User: What chemical problem does this site on a Streptosporangiaceae Roadblock/LAMTOR2 domain-containing protein pose for a nanobody?
Target: MDLRREIHEEMLLLRGRTNEITGVLTCTVDGMLVSADLAENVDQTAALTSAVLSMSRRMTDLTRIGELEETLISATRGFTAHYAAGPKLVLTVLAVPGANLGLLRIEGRKTAAKIAAIVERE
Starting nanobody, numbered sequentially: EVQLVESGGGLVQAGGSLRLFCAASGFTSSDDTMAWLRQAPGKRREWVALITRSDRIGYADSVKDRFTISRDNAKNTVSLQMNSLKPEDTAIYFCARLSYYGSQLWGQGTQVTVSS

Predicted structure:
Amino acid sequence: MDLRREIHEEMLLLRGRTNEITGVLTCTVDGMLVSADLAENVDQTAALTSAVLSMSRRMTDLTRIGELEETLISATRGFTAHYAAGPKLVLTVLAVPGANLGLLRIEGRKTAAKIAAIVERE
Amino acid sequence: EVQLVESGGGLVQAGGSLRLFCAASGFTSSDDTMAWLRQAPGKRREWVALITRSDRIGYADSVKDRFTISRDNAKNTVSLQMNSLKPEDTAIYFCARLSYYGSQLWGQGTQVTVSS
Repeated sequence: MDLRREIHEEMLLLRGRTNEITGVLTCTVDGMLVSADLAENVDQTAALTSAVLSMSRRMTDLTRIGELEETLISATRGFTAHYAAGPKLVLTVLAVPGANLGLLRIEGRKTAAKIAAIVERE
Repeated sequence: EVQLVESGGGLVQAGGSLRLFCAASGFTSSDDTMAWLRQAPGKRREWVALITRSDRIGYADSVKDRFTISRDNAKNTVSLQMNSLKPEDTAIYFCARLSYYGSQLWGQGTQVTVSS
């Protein structure tokens, strides 16, 4: 079975658990797309995720707070969150304004862990 | 050539039941994740239920334990059994195919109206 299809299923199950999620995407930490359910700008979102992670790692390195696990970008019309899915992949989640961030974080981290497990089995 | 056609919508009293059907043609529905979504007037389109190609199922919290998605691969159909209907369930219900590539195929929708 194609790993990209397994990852896609986990992302769709995450999206189906809440109507506050507007898009999901998994890419490598270098910005290479793996799978997505996102209407537009899929490749740009993957590439920008790599840039966000790079700058975030510089911050965690400078402040000595350890390995980057997640990010949250909060804006007037929504949120973008990134959850580490093992050392090589990242799950990006887009959500509506006013989303339940606690639930989003719990479910996002669970899904990222499942994605990491899929890759580790192979 | 490739299409989804919904049926089974109608008017029903609160507390009642309806069963929606989605007929797929031009492709094998068991090869993809299939979903039901709905849109009430003036609201965003929302997820209701999905069934993956490996038969894993997800439900929106608002319909969990009241709605059941199922698939009949012999008939190439997906169904949504809706029980204990509430006025809040009033919407146009759409069947969708969610391609692994990120593209979506939609049906025309079927109206469900729940009166109090």

Expert: It mixes exposed hydrocarbon with both kinds of charge. A target helix presents L12 and L13 among acidic E9 and E10 and basic R5 and R15, so a binder must cover leucines while accommodating their charged neighbours. All structures and binding outcomes here are computed, not measured.

User: The first trial is Y100T, in the binder's CDR3. Does it retain, exceed or fall short of the starting design's binding?

Expert: It is predicted to retain it, so the start remains the incumbent, our best design so far. Tyrosine lies against target R4 and R5, threonine against R4 and H8. The ring appears dispensable.

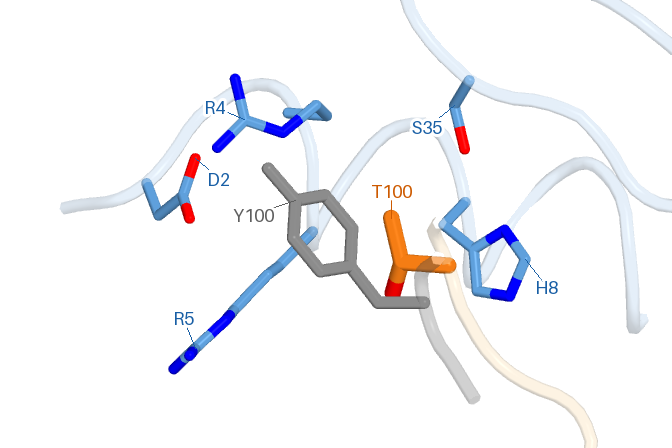
Y100T near target R4, R5 and H8, with the old side chain gray, the new one orange and target residues blue. The close-ups each come from a single predicted structure, whose polar contacts are dashed; some don't hold up in repeat predictions, and the text doesn't count them.

User: Your verdict on T52E, R53N and R56K together in CDR2: tighter, looser or the same?

Expert: Looser, by prediction. Binder T52 originally touches target E9 and L13, R53 sits near target R5, and R56 forms a salt bridge with target E10. The variant has no reliable pose. Placing glutamate beside E9 may hurt, but no mutation is isolated.

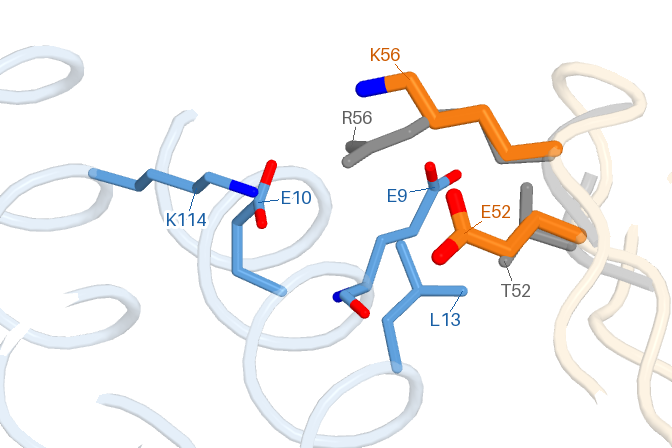
R56K and T52E laid onto the earlier pose, near target E9, E10 and L13.

User: Is R53Y neutral for binding?

Expert: No, it is predicted to be highly beneficial, and becomes the incumbent. Tyrosine rests against target R5 and E9, probably replacing repulsion between arginines with useful packing. Binder R56 gains a salt bridge to E9, though S99 loses its backbone hydrogen bond to target H8.

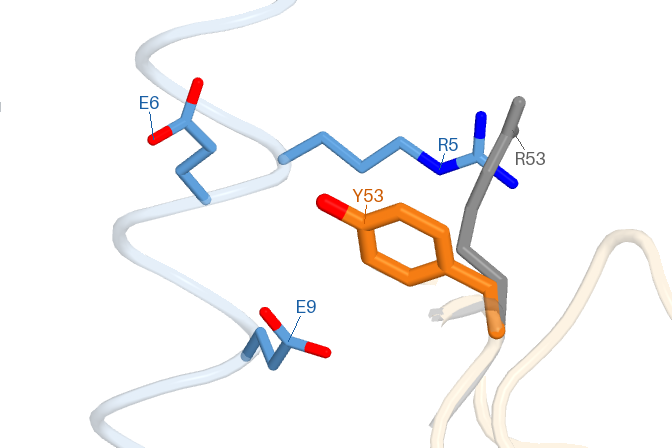
R53Y beside target R5, E6 and E9.

User: How does T52Y with Y53N and Y100H compare with that incumbent?

Expert: Predicted binding falls far short. Binder T52 hydrogen-bonds to target E9, Y53 covers R5 and E9, and Y100 touches R5 and H8. With all three replaced, no dependable pose emerges, and the blame cannot be divided.

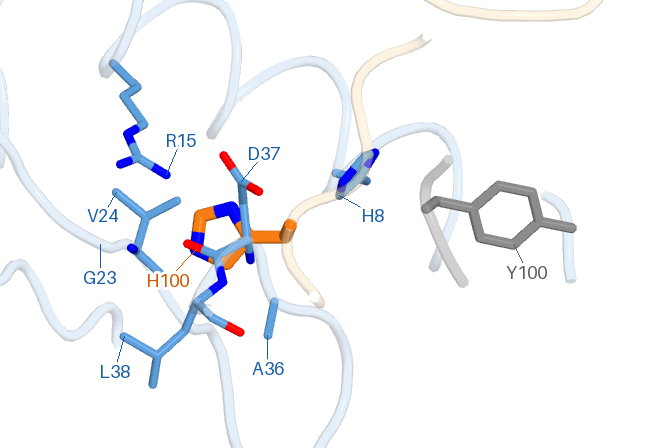
Y100H laid onto the earlier pose, near target H8, A36 and D37.

User: Tighter, looser or the same with D32V and T33Y in CDR1, plus Y101R in CDR3?

Expert: Much looser, as modelled. Binder position 32 has no steady contact either way. Y33 extends beyond threonine's contact with target L12 to R5, H8 and E9, and R101 gains a salt bridge to target D43. However, binder T52 and R56 lose target L13, and Y53 loses E9. The new contacts may come at CDR2's expense.

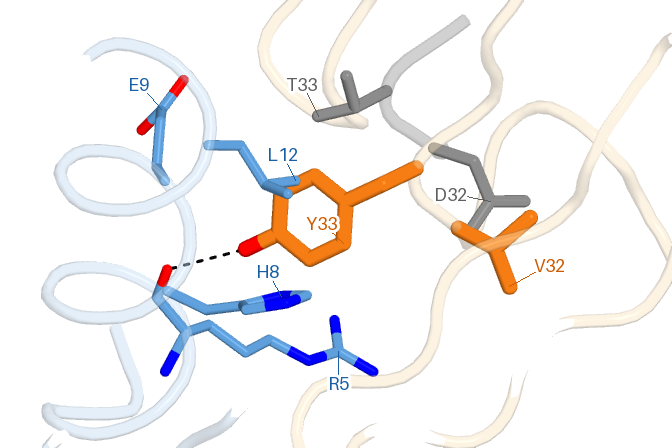
T33Y and D32V with target R5, H8, E9 and L12.

User: Is the combination of R56Q, L98I and S99N neutral?

Expert: No, it is predicted to be severely detrimental. Binder R56 pairs with target E9 and E10, L98 touches L12, and S99 grazes H8. The variant's placement is uncertain. Losing the salt bridges is a plausible cause, though not an isolated one.

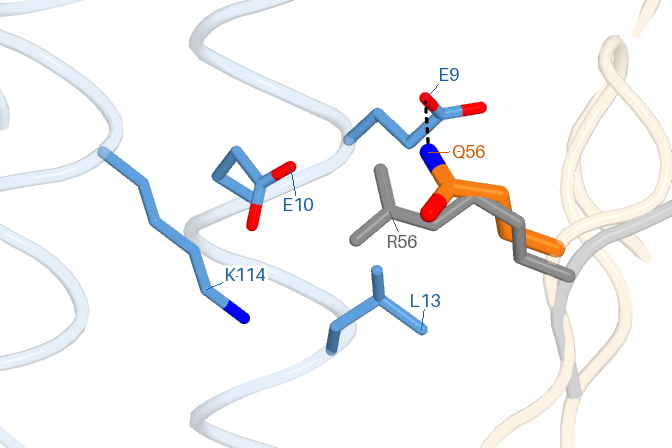
R56Q near target E9, E10, L13 and K114.

User: Does I57V, in CDR2, retain the incumbent's binding?

Expert: It is expected to. Either side chain only brushes target L13, so the missing carbon probably matters little. Binder Y100 gains a hydrogen bond to target D2, but the incumbent stays.

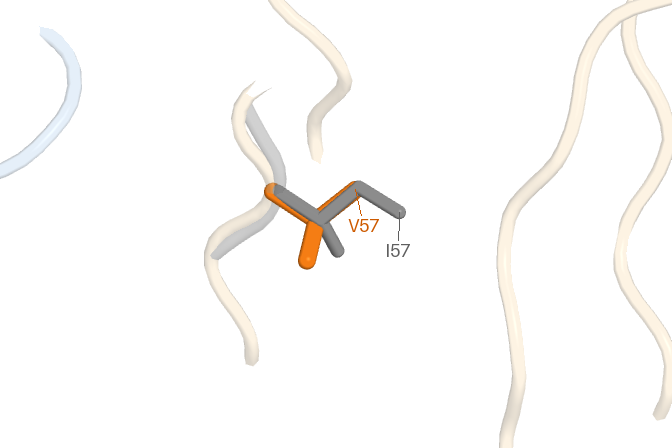
I57V, with no target residue close enough to be drawn.

User: What is the verdict on T52K alone?

Expert: Far looser in the prediction. Threonine hydrogen-bonds to target E9 while nestling against L13; with lysine, no credible pose remains. Since the glutamate and tyrosine variants also lose their poses, this spot seems to favor a compact side chain over charge complementarity.

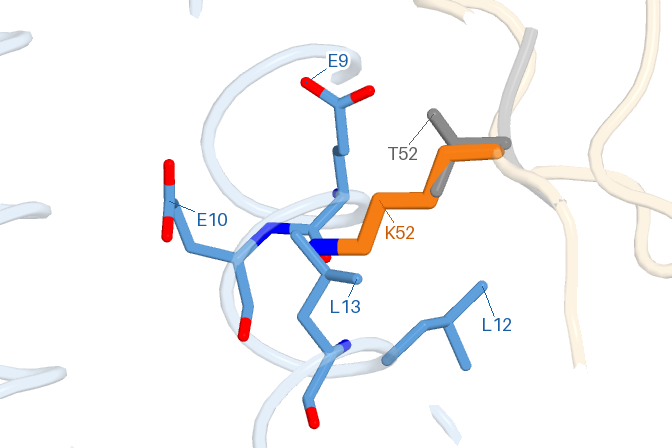
T52K laid onto the earlier pose, near target E9, E10, L12 and L13.

User: Is G58D, also in CDR2, a neutral change?

Expert: No, the predicted harm is large. Glycine skims target L13, while aspartate lightly touches L13, G16 and R17 without forming a salt bridge. These contacts don't explain the loss, though shielding a carboxylate from water could be costly.

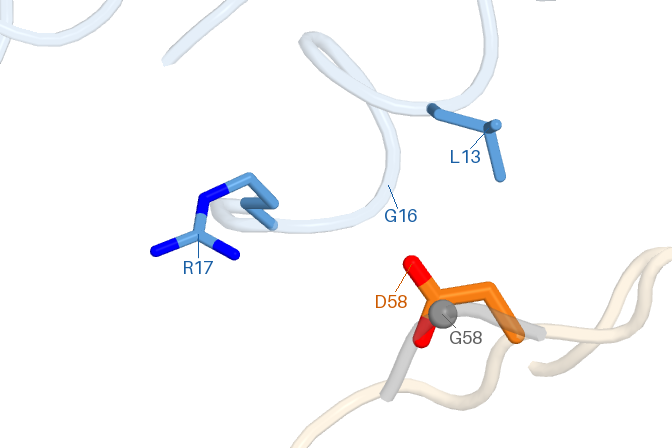
G58D beside target L13, G16 and R17.

User: Does Y59S, next door, match, exceed or fall short of the incumbent?

Expert: It matches it in predicted binding and is not kept. Tyrosine and serine both just graze target G16 and R17, suggesting the ring contributes little.

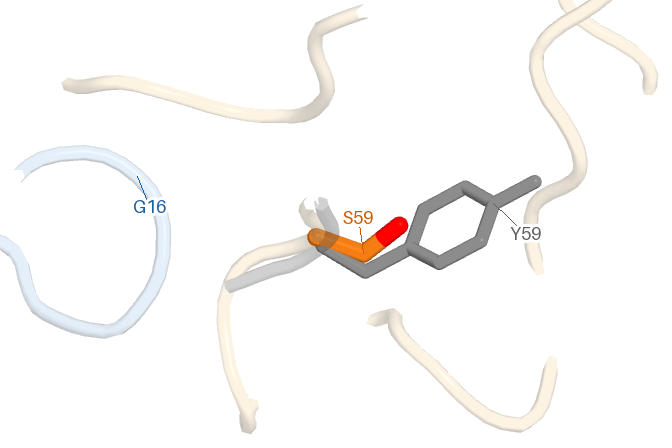
Y59S near target G16.

User: And Y59K: tighter, looser or the same?

Expert: The same, computationally, so tyrosine stays. Lysine keeps only the faint contact with target G16. This binder position appears too peripheral for size or charge to matter much.

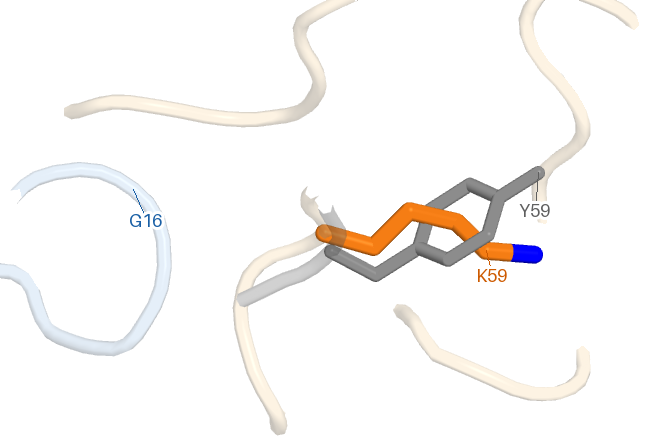
Y59K near target G16.

User: Is Y53W neutral?

Expert: Yes, it is predicted to be, and tyrosine remains. Tryptophan keeps target R5 and E9 and reaches M1 and E6, while binder Y100 loses R5. Either aromatic ring seems sufficient.

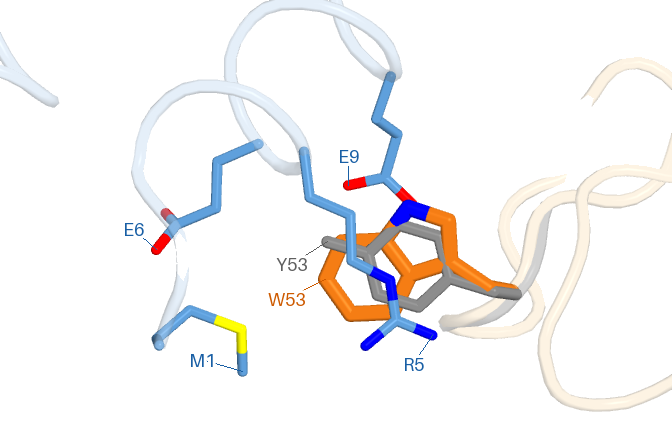
Y53W with target M1, R5, E6 and E9.

User: Where does S54Q, in CDR2, stand against the incumbent?

Expert: Its modelled binding falls short. Serine and glutamine both hydrogen-bond to target E9, so the contacts leave this unexplained. Fixing a longer, more flexible side chain in place may cost more.

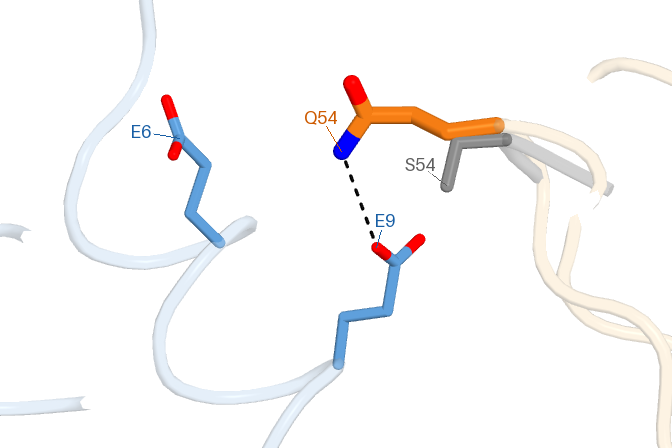
S54Q near target E6 and E9.

User: Your verdict on G58A with Q104R, in CDR3?

Expert: Tighter by prediction, making this the incumbent. Alanine settles against target L13 and G16, which glycine hardly engages. Arginine turns glutamine's hydrogen bond with target D37 into a salt bridge, despite target R15 nearby. Binder Y53 also gains a hydrogen bond to target E9, and binder A60 a backbone one to G16. Either mutation could be responsible.

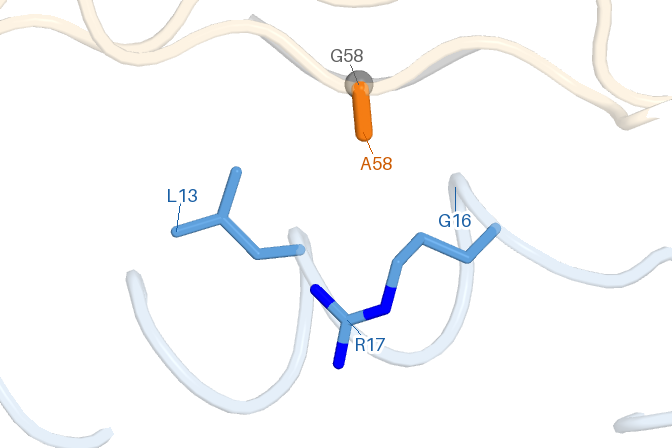
G58A beside target L13, G16 and R17.

User: Does R104K leave binding unchanged?

Expert: Yes, as computed, and arginine stays. Lysine keeps the salt bridge to target D37 and avoids the close approach to R15. Either positive side chain appears to serve.

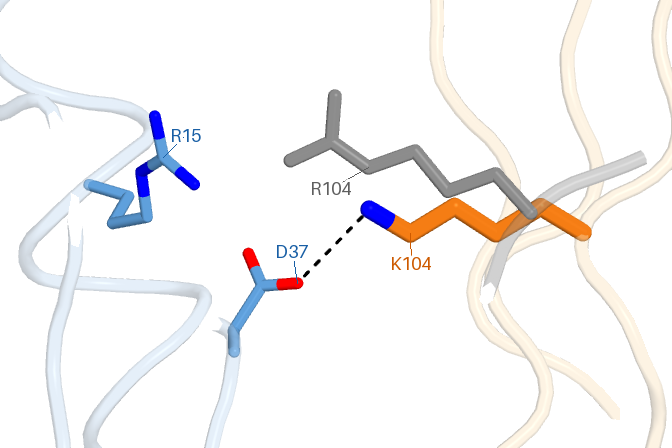
R104K with target R15 and D37.

User: Does L50Y with Y53W, both in CDR2, retain, exceed or fall short of the incumbent's binding?

Expert: It is predicted to fall far short. Binder L50 lies against target L12 and G16, and Y53 against R5 and E9, but the variant finds no convincing pose. W53 is tolerated in an earlier design, so crowding by Y50 is the likelier cause.

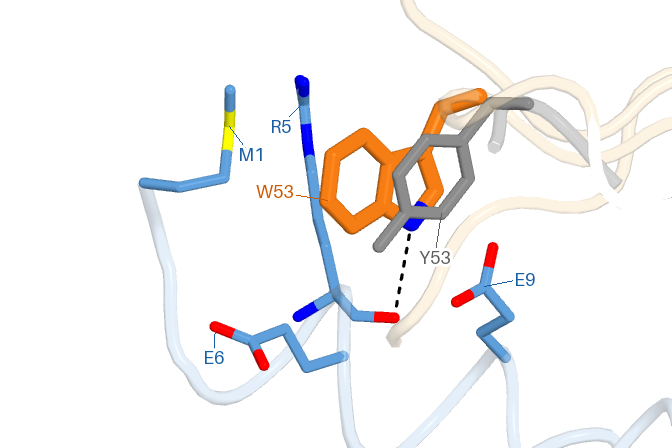
Y53W near target M1, R5, E6 and E9.

User: Tighter, looser or the same for T33N, L98P and Y101D?

Expert: Predicted tighter, and all three carry forward. Binder N33 and P98 touch target L12 as their predecessors do, and D101 grazes V42 as well as A36. Binder W47 gains target L12 and G16, and L50 gains L13. Meanwhile W47 loses its packing with N19, A58 loses L13, and Y53 its hydrogen bond to E9. Better coverage of the leucines may explain the gain, but no single mutation can be credited.

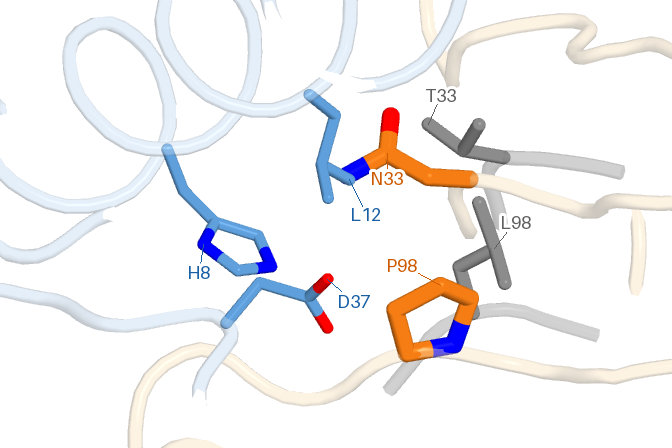
L98P and T33N with target H8, L12 and D37.

User: Is D31E, in CDR1, neutral when paired with S99Y?

Expert: Yes, neutral in the prediction, and neither is kept. Binder position 31 retains its backbone hydrogen bond to target R5. Y99 trades serine's backbone bond to target H8 for light contact with H8 and A36, and binder W47 loses L12. Neither original side chain seems essential.

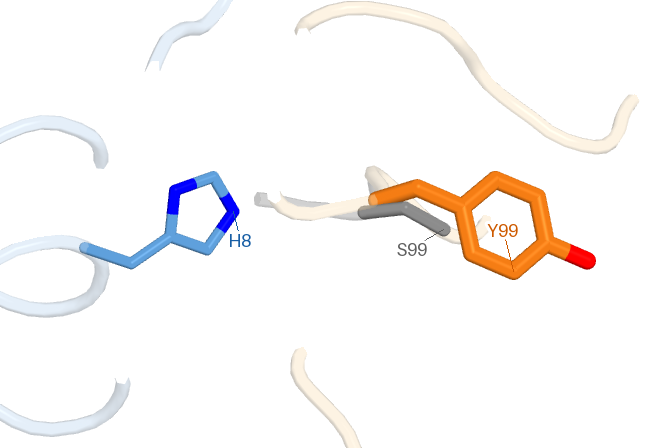
S99Y beside target H8.

User: How does A58Q compare with the incumbent?

Expert: It is expected to retain its binding, so alanine stays. Glutamine keeps target G16, reaches R17 and hydrogen-bonds to the L13 backbone, while binder W47 loses L12. With glutamine fitting, aspartate's earlier penalty looks more like charge or geometry than size.

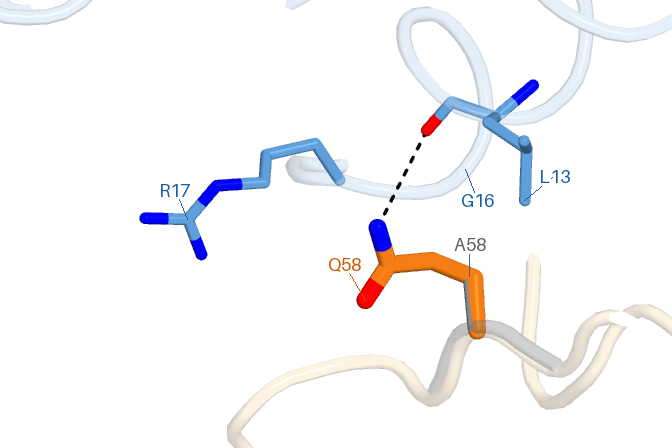
A58Q beside target L13, G16 and R17.

User: Which design is best overall?

Expert: The one carrying T33N, R53Y, G58A, L98P, Y101D and Q104R. It has a confident modelled interface and far better predicted binding than the start.
Final sequence: EVQLVESGGGLVQAGGSLRLFCAASGFTSSDDNMAWLRQAPGKRREWVALITYSDRIAYADSVKDRFTISRDNAKNTVSLQMNSLKPEDTAIYFCARPSYDGSRLWGQGTQVTVSS

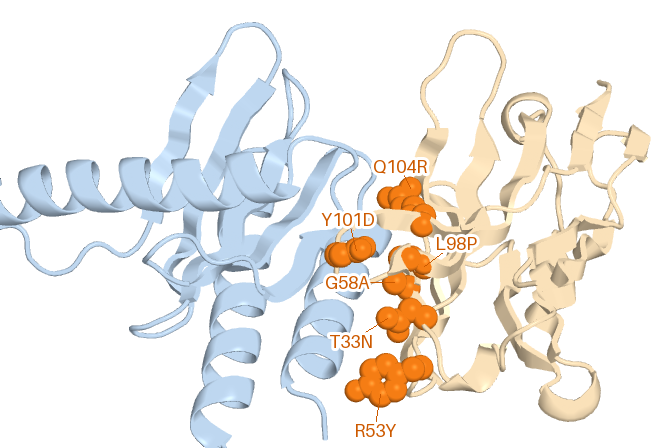
The final complex, with the target pale blue, the binder pale orange and side chains differing from the start as orange spheres.

User: What does this target want from a binder?

Expert: The predictions favor covering target L12 and L13 with binder W47, L50 and P98, helped by N33. Around target E9, they favor short hydroxyl side chains at binder 52 and 54 and an aromatic ring at 53 that also covers target R5. Binder R56 pairs with target E9 and E10, and arginine or lysine at 104 pairs with D37. Binder 58 suits uncharged alanine or glutamine beside target G16, while 57, 59 and 100 tolerate the substitutions tried singly.

They disfavor arginine at binder 53, lysine at 52, glutamine at 54 and aspartate at 58. Tyrosine at 33 or 50 and loss of R56 are also suspect, though seen only in combinations. Extra contacts alone do not ensure better predicted binding, especially if CDR2 loses its hold on target E9 and L13.